Substitutions in a two-helix minibinder for a TetR/AcrR family regulator

The starting design is a 64-residue minibinder whose two helices lie against a mostly helical surface of a TetR/AcrR family transcriptional regulator from Conexibacter.

Target: MPDETQLFDAVARVMARQPGSSMQEIATAAGISRTTLHRAFGDRETLVETLTAHVLADCERAFDAAGIDHDDPQQAFDRLLDDALTLAKAYSLLFSEPHIHRVPRLVDEIAEQETRLARFFERGQRAGQFRPELPPQWLAYSVGAQLEAIWWAIEDGHVGARDAARLLRATILGGIAVRS

Starting design: MKLSEEDREMLEFMRRRGAELVAAILSFAANFDDDDDDRRDAMRLAAIVFEHSQNRIRRFLERK

Predicted complex (target, then binder):
Amino acid sequence: MPDETQLFDAVARVMARQPGSSMQEIATAAGISRTTLHRAFGDRETLVETLTAHVLADCERAFDAAGIDHDDPQQAFDRLLDDALTLAKAYSLLFSEPHIHRVPRLVDEIAEQETRLARFFERGQRAGQFRPELPPQWLAYSVGAQLEAIWWAIEDGHVGARDAARLLRATILGGIAVRS
Amino acid sequence: MKLSEEDREMLEFMRRRGAELVAAILSFAANFDDDDDDRRDAMRLAAIVFEHSQNRIRRFLERK
């Protein structure tokens, strides 16, 4: 039996790269039997829900570690981007499977995380550290979209994992930095 | 027709998500100065996302 973290990562990666993969295809790509996969996760919908809950918890831990609720907005943003790979992986899974958006509990959890990020951007705008022209909810959405995009770029070999934080900073700061 | 209704829903989902990502990146790129290196990086990321989205759709169809 592979380490649980390794199993979660392998399955999530298959689902992101091959949308609509069957349980058999997922099992083959993860290097385990279909019976083992089914025993660990249940049916495909339960597997998707379990993985989604796992990556949402990763996002929550990253937001907590960054201090997005209370710390200096610039410093919190820098720490958030240092954890960019965790966030990028989470966002790529959240938008790889349409079933996630039919489960009310998961939709609510995603919305709560997005609201939390929007409040962070609003706090930075009020502190004069982020430009005020864009709505905070739009900033949260757009940053989430860029996190998903950078993961795709890493998986396709266009961007090295070590460059992810730098590239995200470059593309996001141009959109949120106060203009001189 | 080789595509089920479920397959068509997945294709539309993938197409829509790719378009949303490109739009989000381009909306941020519009805030850079025209000659900014970061604008060029953002435009390149948008192109990568578009290519990735097309490749996901192609691979999905090849599996069918």

The binder's first helix runs from the target's P19 and F95 to R102 stretch, past E148, to a largely nonpolar patch around L139 and I172. The second returns over the target's A149, A153 and W152 and ends near P19. All structures and effects here come from computer prediction, and none has been confirmed by experiment. Each mutant is compared with the parent sequence, meaning the best design so far.

The first substitution is F13M, in the first helix, where the phenylalanine rests on the target's F95, S96, E97, P98 and H101. The mutant performs on par with the parent sequence in silico. Methionine keeps these contacts except H101, so a flexible nonpolar chain can apparently stand in for the ring.

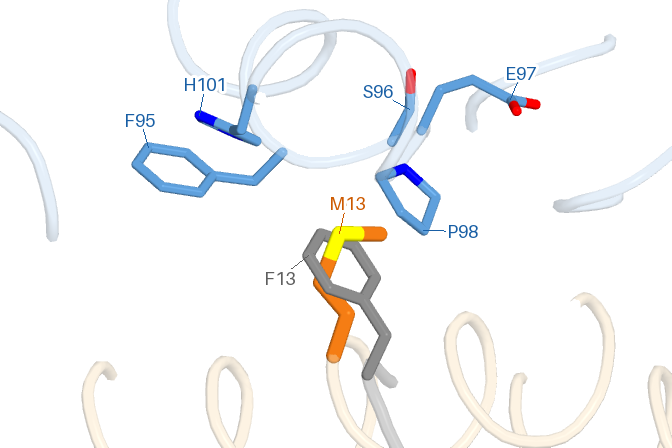
F13M near the target's F95, P98 and H101, with the old side chain in gray, the new one in orange and target residues in blue. Throughout, dashed lines are the polar contacts of just the one model drawn; the text counts only contacts that most of the models share.

N31L replaces an asparagine at the end of the first helix that hydrogen-bonds to the target's R131 and, through a backbone bond, R179. The predicted result is a tie. Leucine gives up those bonds and sits against the target's R131, L134 and G175, perhaps an even exchange of polar for nonpolar contact.

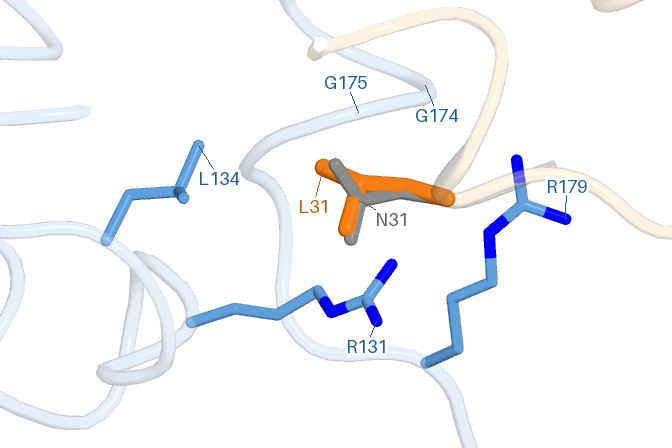
N31L with the target's R131, L134, G175 and R179.

I25L alters a first-helix residue that only grazes the target's Q146 and A149. Little changes in silico. Leucine is just as distant from both, which may be why the shape of the side chain makes little difference.

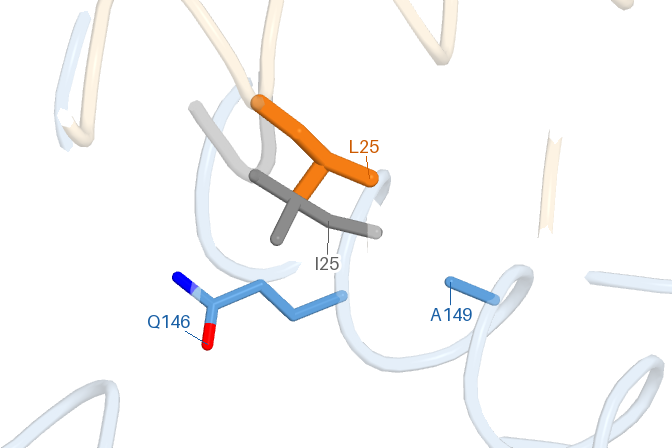
I25L beside the target's Q146 and A149.

R17A removes a first-helix arginine that lies against the target's F95 and forms a salt bridge with its E148. This mutant underperforms in silico. Its placement on the target is too uncertain to read contacts from, though alanine has neither the reach nor the charge for that bridge.

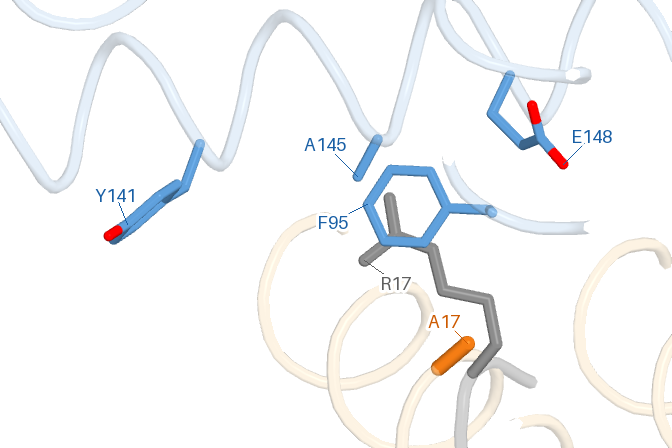
R17A with the target's F95, Y141, A145 and E148.

In the second helix, R56F replaces an arginine that leans on the target's W152 and hydrogen-bonds to the backbone of its A16. In silico, the mutant underperforms the parent sequence, and no reliable pose emerges. Phenylalanine cannot donate that hydrogen bond, and its rigid ring may fit poorly where a flexible chain lay.

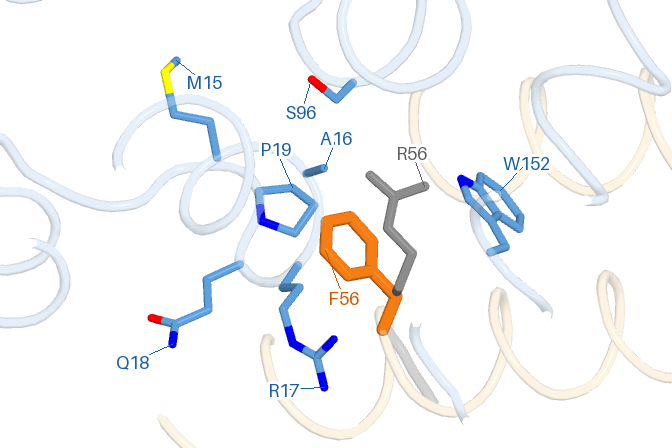
R56F laid onto the earlier design's pose, near the target's A16, P19 and W152.

S27D puts a negative charge on the first helix, where serine just brushes the target's W138. The computed outcome is about the same. Aspartate makes fuller contact with W138, and its charge is probably tolerated because water can still reach it.

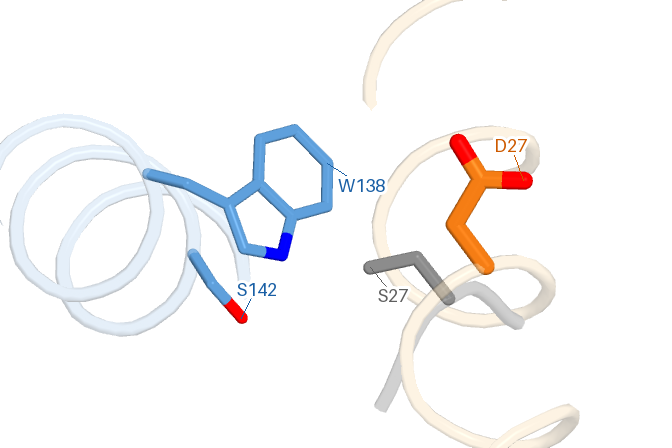
S27D next to the target's W138 and S142.

L45Q changes a second-helix leucine that sits on the target's A149. The mutant underperforms by a wide margin in silico, with no dependable binding pose. Glutamine is similar in size but polar, and an alanine side chain offers its amide no hydrogen-bond partner.

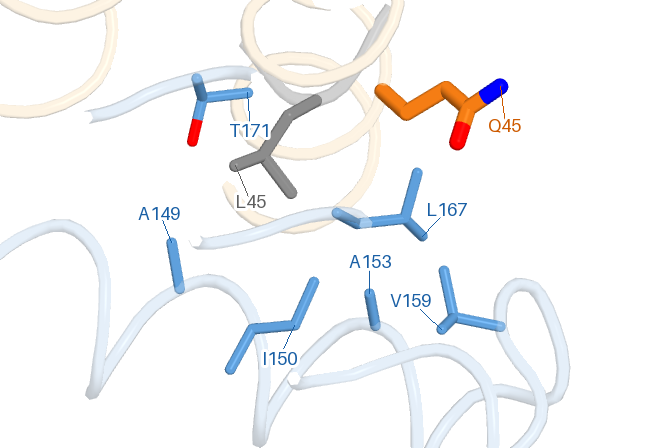
L45Q laid onto the earlier design's pose, among the target's A149, I150, A153 and T171.

R17Q offers a neutral amide in place of the binder arginine that contacts the target's F95 and E148. It underperforms in silico, and the prediction cannot settle on a placement. Glutamine keeps some length and polarity but cannot form the salt bridge, which may be part of the cost.

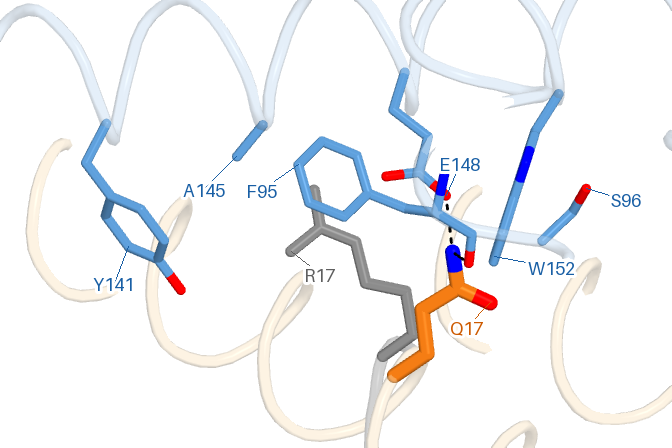
R17Q with the target's F95, E148 and W152.

L45K puts a lysine where leucine meets the target's A149. The mutant heavily underperforms the parent sequence in silico and yields no trustworthy pose. Taken with glutamine, this suggests that the site needs a nonpolar side chain, since shielding an amide or a charge from water is costly.

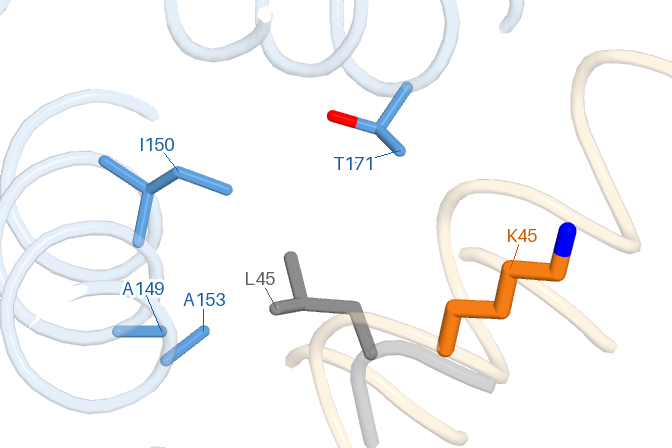
L45K laid onto the earlier design's pose, near the target's A149, I150, A153 and T171.

R17N swaps the binder's arginine, with its contacts to the target's F95 and E148, for a shorter amide. This mutant holds level in silico, although asparagine hardly reaches the target's F95, E148 or W152. The salt bridge therefore cannot be essential, and the contacts do not explain why asparagine is tolerated when alanine and glutamine are not.

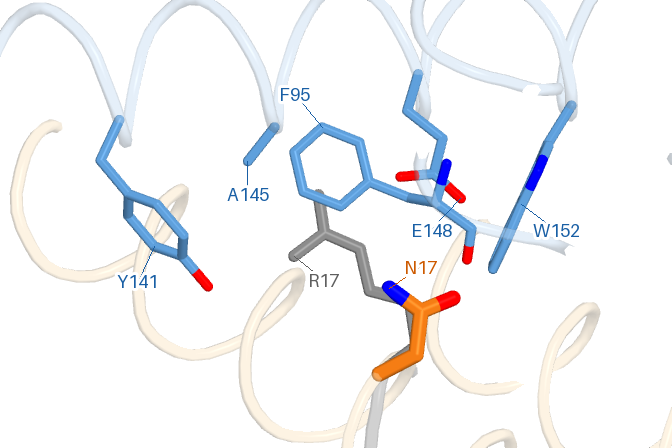
R17N with the target's F95, E148 and W152.

L21V shortens a leucine in the middle of the first helix that touches the target's A145, E148 and W152. The mutant outperforms by a wide margin in silico and becomes the parent sequence. Valine contacts the target's A145 and A149 and no longer meets E148 or W152. Contacts shift elsewhere too, with the binder's L45 reaching the target's T171. Leucine may have been too bulky here, so that a smaller nonpolar group lets both helices settle more comfortably.

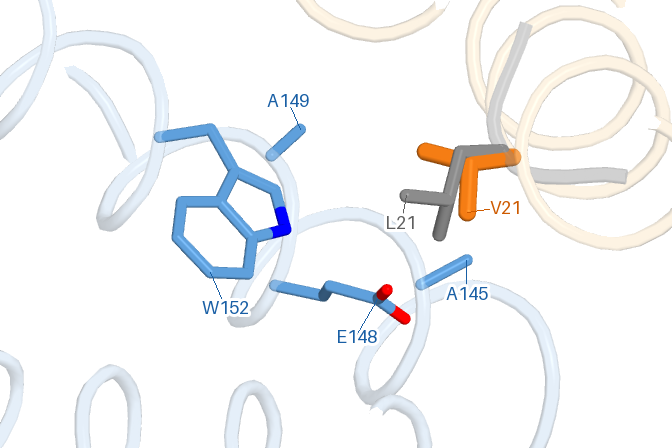
L21V with the target's A145, E148, A149 and W152.

With V21 in place, M10I changes a methionine early in the first helix that contacts the target's P19 and P98. The prediction shows no real difference. Isoleucine keeps P98 and loses P19, while the binder's E6 gains polar contacts with the target's H99 and R102. These changes may offset each other.

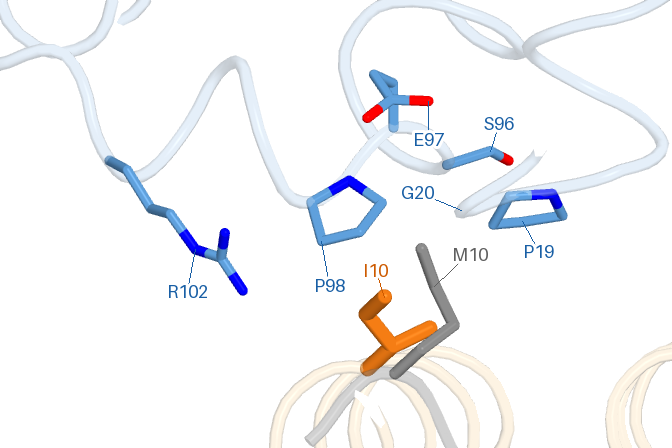
M10I with the target's P19, P98 and R102.

I48W enlarges a second-helix residue that rests on the target's A153 and H158. In silico it outperforms the parent sequence, and W48 is carried forward alongside V21. Tryptophan keeps those contacts, extends to the target's V159 and hydrogen-bonds to H158. A broad ring with a hydrogen-bond donor seems well suited to this loop, which offers both nonpolar surface and a polar partner.

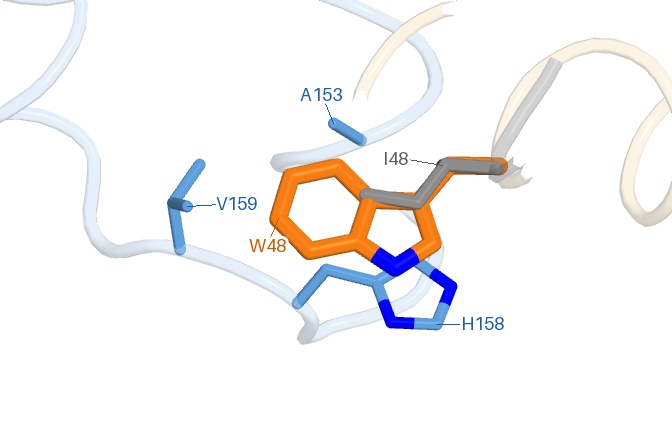
I48W against the target's A153, H158 and V159.

W48Q then replaces that tryptophan, which covers the target's A153, H158 and V159, with glutamine. The mutant underperforms sharply in silico. Glutamine touches only H158, and the hydrogen bonds to that histidine from binder positions 48 and 51 both disappear. Since isoleucine also served here without a hydrogen bond of its own, the likelier main loss is nonpolar coverage of A153 and its surroundings.

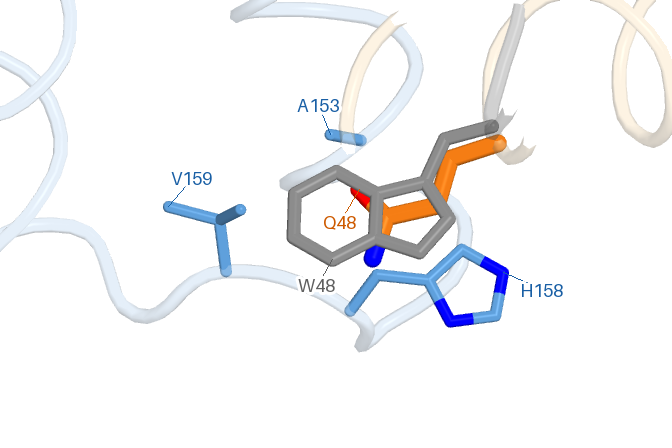
W48Q with the target's A153, H158 and V159.

N31L returns, now on the parent sequence carrying L21V/I48W, where the asparagine makes backbone hydrogen bonds with the target's R131 and R179. This time the mutant outperforms in silico, and L31 is kept. Leucine retains the backbone bond to R131 and nestles against the target's R131, E133, L134 and G175. Farther along the helix, the binder's R17 and E20 gain hydrogen bonds to the target's Y141. The intervening substitutions may have seated the helix so that leucine fits better, though neither can be singled out. A substitution that ties in one background can evidently help in another.

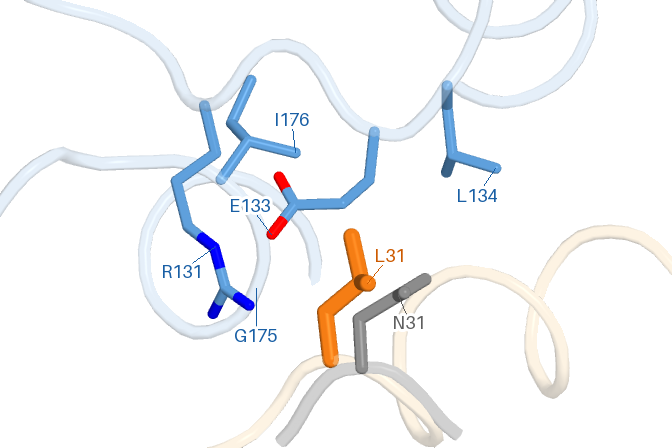
N31L with the target's R131, E133, L134 and G175.

The best design overall is L21V/N31L/I48W, which far outperforms the starting design in silico and has a confidently predicted interface.

Final design: MKLSEEDREMLEFMRRRGAEVVAAILSFAALFDDDDDDRRDAMRLAAWVFEHSQNRIRRFLERK

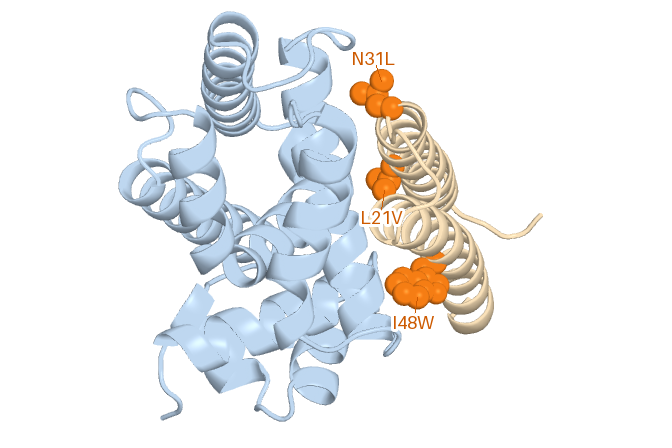
The final complex, with the target in pale blue, the binder in pale orange and side chains that differ from the start as orange spheres.

For this target, the predictions favor a nonpolar center with carefully sized side chains. That means a compact valine at binder position 21 over the target's A145, leucine at 45 against its A149 and I150, and a broad tryptophan at 48 across its A153, H158 and V159. With those in place, they favor leucine at 31 beside the target's L134. The binder's F28 and F32 also cover the target's patch around L139, I172 and G175, although neither was varied.

Around this center, the predictions favor keeping the binder's R56, near the target's P19, and an arginine at 17 facing the target's E148, where asparagine is also tolerated. Binder positions 10, 13, 25 and 27 accept the substitutions tried without gain. What they disfavor most is a polar or charged side chain at 45 and glutamine at 48, followed by alanine or glutamine at 17 and phenylalanine at 56.